# Designing a minibinder against a bacterial DUF3800 domain-containing protein

An exposed β-strand poses a double chemical problem: its backbone needs hydrogen-bond partners, while the side chains around it need a complementary surface. The site on this bacterial DUF3800 domain-containing protein offered such a strand amid aliphatic, aromatic and charged groups.

Target sequence: MTKYYFFLDETGDHGLNYVDKNFPLFLLCGCLFNEGRLLELEKRMNDFKIKYFKTTEVILHSRETRKCEGPFQILFDLKLKADFYADLNKILEKAEYKIITSGINKEEYIKKYGRGAKDPYSISLSFIIERLIFYLDTFAKESIVEIKLEERGRKEDEMLAAHFNIIEKKIYCDNNGKYEGWGLKLFP

Starting minibinder, 66 residues: SPFYIIEAESGALNLLFPYNIKEEGDYIYFYFKDPDGDIVVVMPPSDKKITFKTKKGVEVTIYRID

All structures and binding outcomes described here came from computational prediction, not from measurement.

In the starting complex, binder residues 2 to 10 paired with the target backbone from Asn105 to Tyr97. Each design mutated the binder and was compared with the parent sequence, the best found up to that point. Mutations were carried forward only where stated.

## 1. Tyr4Arg and Ser10Arg

Together, Tyr4Arg and Ser10Arg were predicted to impair binding severely. Tyr4 had made a backbone hydrogen bond with target Gly103, and Ser10 another with target Tyr97. The mutant could not be placed reliably on the target, so the damage could not be traced to either arginine.

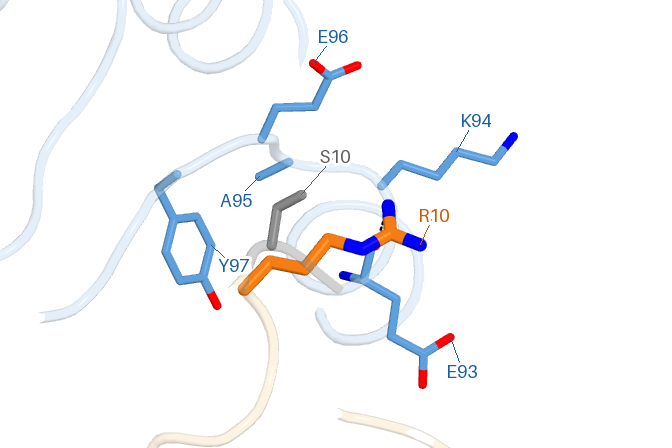
Ser10Arg near target Glu96 and Tyr97, with the old side chain gray, the new one orange and target residues blue. In every panel, a dashed line is a polar contact in that particular model; the text follows the consensus of the predictions, so the two can differ.

## 2. Ile5Val and Val41Lys

The combination of Ile5Val and Val41Lys was predicted to be neutral. One carbon shorter than isoleucine, Val5 still touched target Ser102 but no longer reached target Phe127. Binder position 41 made no lasting target contact with either side chain.

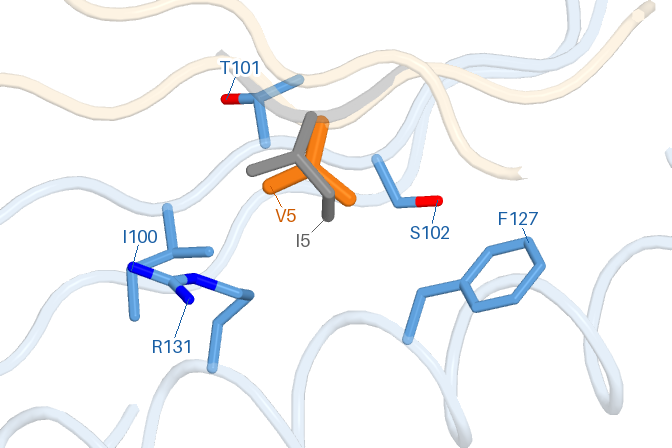
Ile5Val beside target Ser102, Phe127 and Arg131.

## 3. Phe17Ala

Phe17Ala left predicted binding essentially unchanged. In this binder loop, the ring had rested on target Cys29, whereas alanine only grazed target Leu27. The backbone of binder Leu16 gained a hydrogen bond to target Thr101, which may have offset the loss.

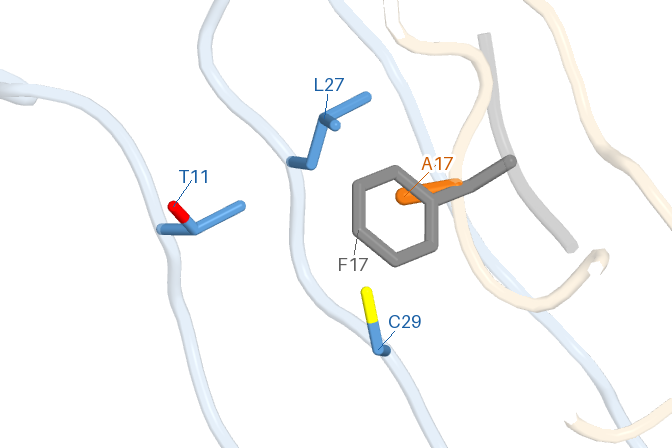
Phe17Ala near target Thr11, Leu27 and Cys29.

## 4. Tyr4Leu and Leu13Met

The design carrying Tyr4Leu and Leu13Met was expected to be a weaker binder. Leu4 kept the backbone bond to target Gly103 and packed against it, while Met13, in a loop, turned a glancing contact with target Tyr97 into packing and a backbone hydrogen bond. Binder Ser10 lost contact with target Glu96, but the contacts did not clearly explain the decline.

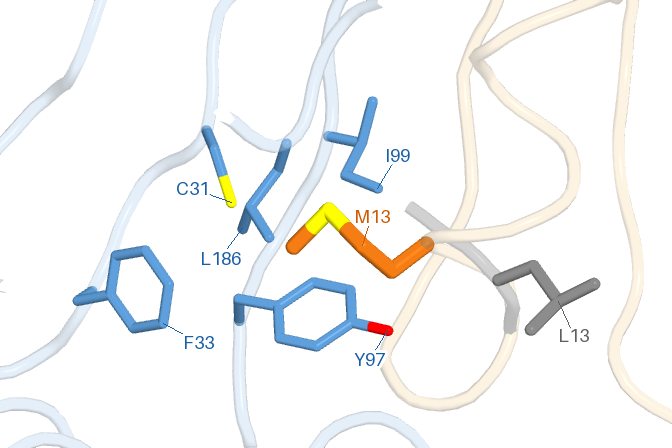
Leu13Met near target Tyr97 and Ile99.

## 5. Tyr4Phe

Tyr4Phe was predicted to improve binding. On the binder's first strand, Phe4 retained the backbone bond to target Gly103 and added packing against target Leu25, Leu27, Gly103 and Ile104. Removing the hydroxyl, which is costly to bury without a partner, probably let the ring settle into this nonpolar patch. The mutation entered the parent sequence.

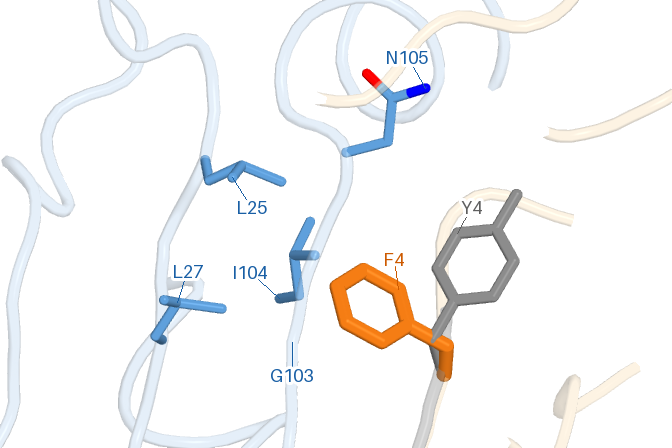
Tyr4Phe among target Leu25, Leu27, Gly103 and Ile104.

## 6. Phe4His and Glu7Lys

Phe4His with Glu7Lys was predicted to destabilize the complex greatly, and no dependable binding mode emerged. Histidine put a polar ring where phenylalanine had met the target's leucines, and lysine reversed a charge that had formed salt bridges with target Lys98 and Arg131. Either change could have been responsible.

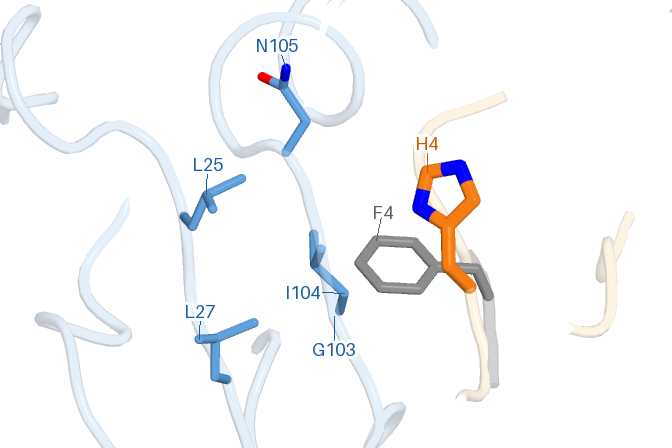
Phe4His near target Leu25, Leu27 and Gly103.

## 7. Leu13Ala

By the score, Leu13Ala was about level with the parent sequence. Leucine had packed against target Tyr97 and Ile99, which alanine scarcely reached, and binder Ser10 and Gly11 each lost a hydrogen bond to that tyrosine. Binder Glu23 gained one to target Asn105. Bulk at position 13 appeared dispensable.

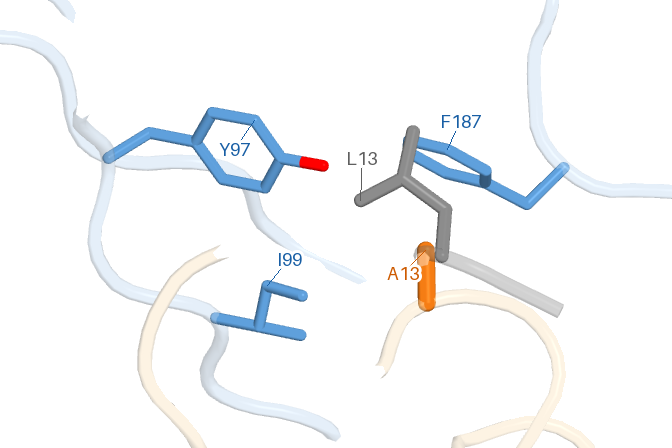
Leu13Ala beside target Tyr97, Ile99 and Phe187.

## 8. Glu7His and Lys56Ser

Introducing Glu7His and Lys56Ser was predicted to be strongly deleterious. Histidine, mostly uncharged at neutral pH, lost the salt bridges to target Lys98 and Arg131. Ser56 gave up only a marginal contact with target Glu93, so position 7 was the likelier cause, although it was not tested alone.

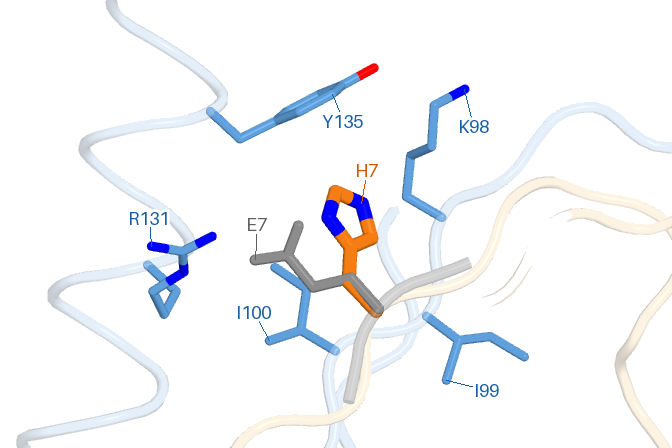
Glu7His near target Lys98, Ile100 and Arg131.

## 9. Ile5Val and Tyr19Glu

Ile5Val plus Tyr19Glu was inferior by the score. Val5 exchanged target Phe127 for Arg131, Glu19 brushed only target Phe23, and binder Phe4 and Pro18 both lost target Leu25. Since Ile5Val had been tolerated in design 2, the new charge near a nonpolar patch was the more plausible, though unproven, cause.

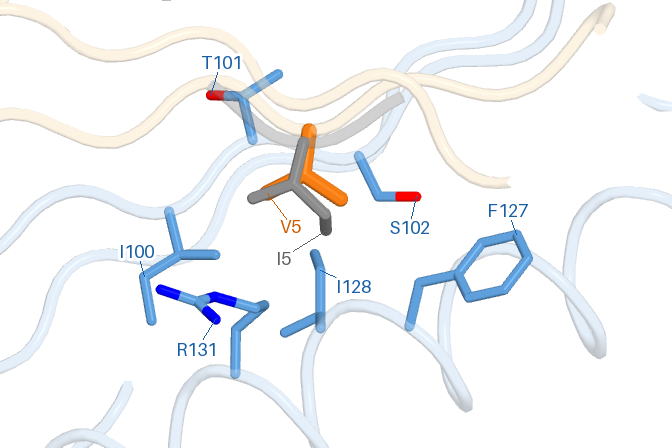
Ile5Val with target Ser102, Phe127 and Arg131.

## 10. Asn20Glu

Asn20Glu was predicted to impair binding. Asparagine, on the second strand, had lain against target Pro24, whereas glutamate found no steady partner. Binder Phe4 and Pro18 again lost target Leu25, suggesting that a longer, charged side chain here disturbed the neighboring packing.

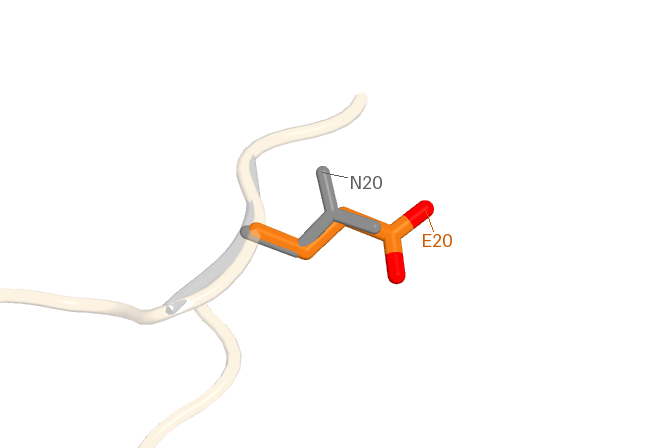
Asn20Glu, with the old binder laid onto the new pose and no target residue close enough to draw.

## 11. Ile5Leu and Ile6Phe

The effect of Ile5Leu with Ile6Phe was predicted to be neutral. Leu5 added target Arg131 to its contacts, and Phe6 packed against target Thr101 while preserving their backbone bond. Binder Phe4, however, lost packing with target Leu25, Leu27 and Gly103, so gains and losses may have canceled.

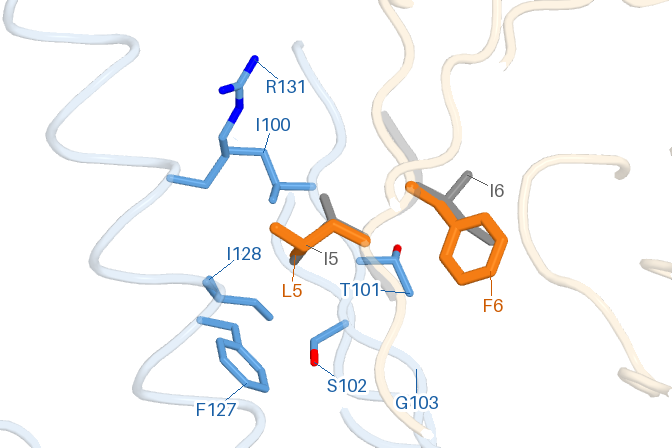
Ile5Leu and Ile6Phe near target Thr101, Phe127 and Arg131.

## 12. Leu16Ala and Tyr19Thr

Leu16Ala and Tyr19Thr were jointly predicted to stabilize the complex. Position 16 traded packing on target Ile99 for a backbone hydrogen bond to target Thr101, while Thr19, like tyrosine, only skimmed target Asn22, Phe23 and Leu25. Smaller side chains may have let this segment sit better, but neither could be credited alone. Both joined the parent sequence.

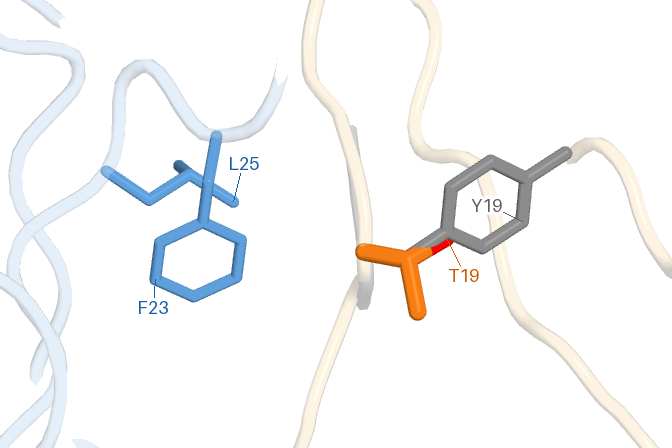
Tyr19Thr beside target Phe23 and Leu25.

## 13. Phe4Val

A weaker binder was expected from Phe4Val. Valine maintained the backbone bond and packing with target Gly103 but lost target Leu25, Leu27 and Ile104. Although nonpolar and well suited to strands, it was apparently too short to cover the patch.

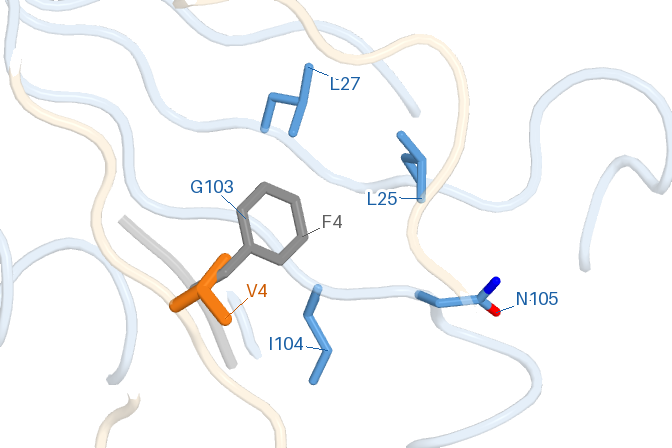
Phe4Val among target Leu25, Leu27, Gly103 and Ile104.

## 14. Glu23Gln

Glu23Gln made no appreciable difference to predicted binding. The amide, on the second strand, still touched target Glu108 and removed a close approach of like charges, but a hydrogen bond to target Asn105 disappeared. The two effects may have balanced, or both may have been small.

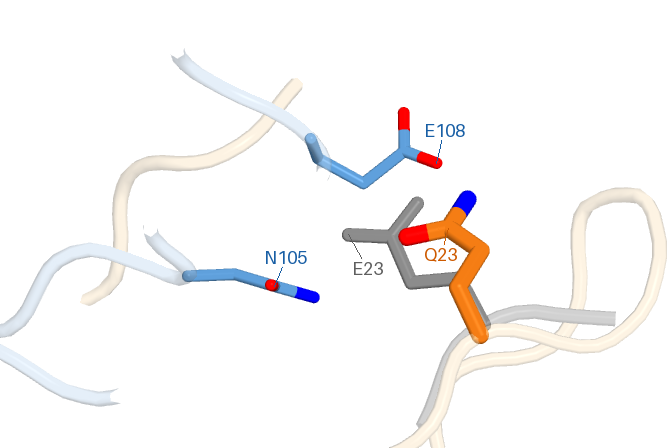
Glu23Gln beside target Asn105 and Glu108.

## 15. Phe17Leu and Lys33Asn

Phe17Leu combined with Lys33Asn was predicted to be beneficial. Leucine lay against target Cys29 just as phenylalanine had, and loop position 33 had no persistent target contact before or after. The contacts therefore did not explain the gain. Both mutations were carried into the parent sequence.

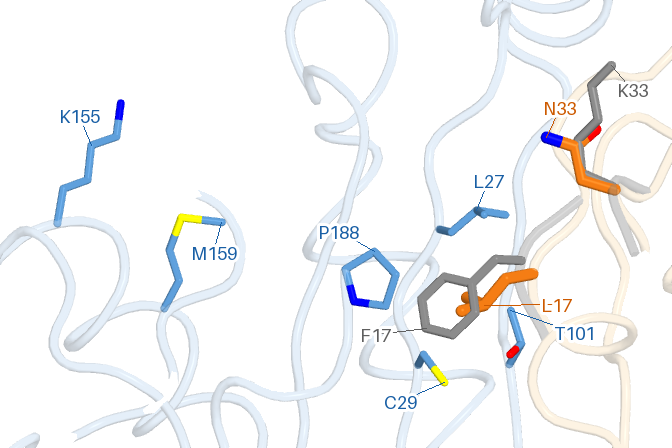
Phe17Leu and Lys33Asn, with target residues including Leu27, Cys29 and Thr101.

## 16. Pro2Tyr and Leu13Ile

With Pro2Tyr and Leu13Ile, the design was inferior by the score. Tyr2 kept the backbone bond to target Asn105, reached target Lys112 and hydrogen-bonded to target Tyr113, while Ile13 still met target Ile99. However, binder Phe3 lost target Tyr113 and binder Ile5 lost target Phe127. These losses, or that of proline's rigidity, may have outweighed the additions.

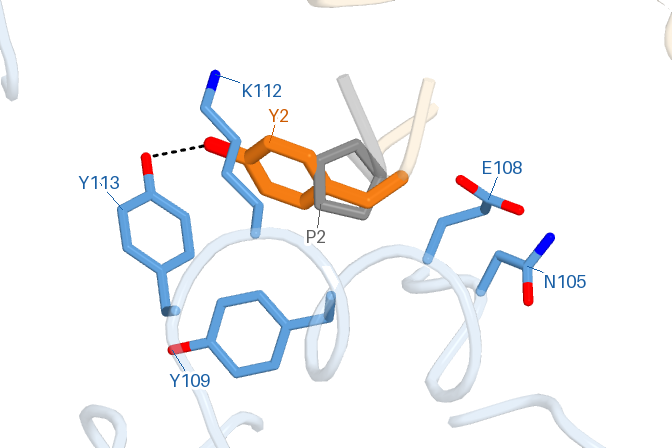
Pro2Tyr near target Asn105, Lys112 and Tyr113.

## 17. Phe4Asn

Phe4Asn was expected to give a much weaker binder. The backbone bond to target Gly103 survived, but all the packing at position 4 vanished. Being both small and polar, asparagine presumably suited the nonpolar patch even less than valine had.

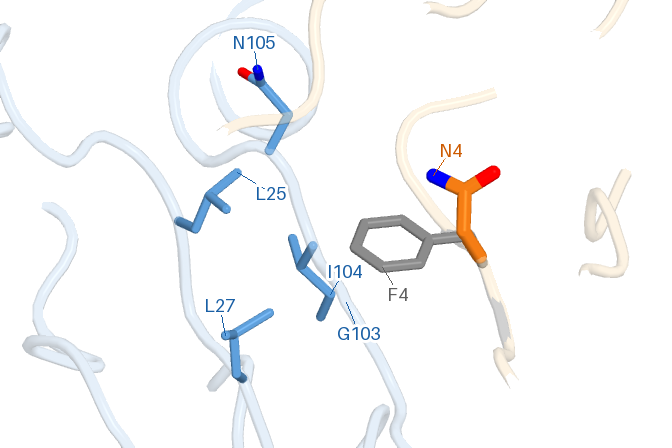
Phe4Asn among target Leu25, Leu27, Gly103 and Ile104.

## 18. Glu9Leu and Pro18Ile

Glu9Leu and Pro18Ile together were predicted to destabilize the complex severely. Leu9 touched target Lys98 but could not replace the salt bridge to it. Ile18 kept proline's contacts with target Leu25 and Leu27, yet binder residues 8, 13 and 16 lost their packing on target Ile99. The missing charge, a reshaped loop or both may have been responsible.

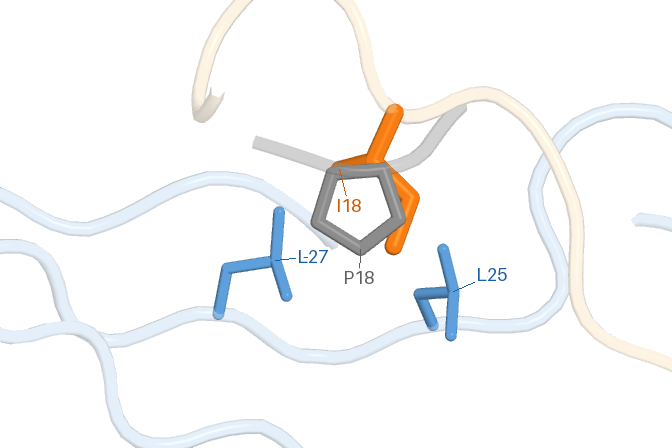
Pro18Ile beside target Leu25 and Leu27.

## What the target wanted from a binder

Design 15 was the best overall, combining Tyr4Phe, Leu16Ala, Phe17Leu, Tyr19Thr and Lys33Asn. Its interface was modeled with confidence, and it was expected to be a far stronger binder than the starting design.

Final sequence: SPFFIIEAESGALNLALPTNIKEEGDYIYFYFNDPDGDIVVVMPPSDKKITFKTKKGVEVTIYRID

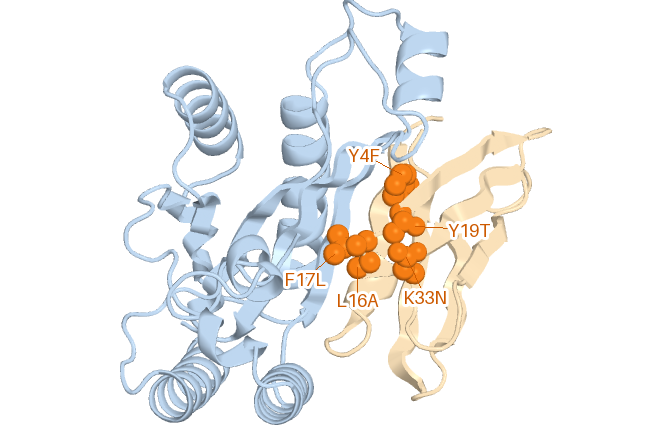
The final complex, with the target pale blue, the binder pale orange and side chains that differ from the start as orange spheres.

The predictions favored a binder whose backbone paired with the target strand through positions 2, 4, 6, 8 and 10. The clearest side-chain preference was for a large, nonpolar ring at position 4, against target Leu25, Leu27 and Ile104, where phenylalanine outranked tyrosine, valine and asparagine. Binder Pro2, Phe3 and Ile5 supplied nonpolar packing against the target's helices, although Phe3 was never varied.

The favored designs also kept acidic residues at position 7, facing target Lys98 and Arg131, and at position 9, facing that same lysine, along with Pro18 and Asn20. They carried smaller, uncharged side chains at 16, 17 and 19. Apart from Asn20, these preferences rested on paired mutations and were less certain.

The predictions argued against small or polar residues at position 4, against giving up the salt bridges, and against glutamate at 20 and probably 19. Added contacts alone were a poor guide, since they often came with losses elsewhere in the interface.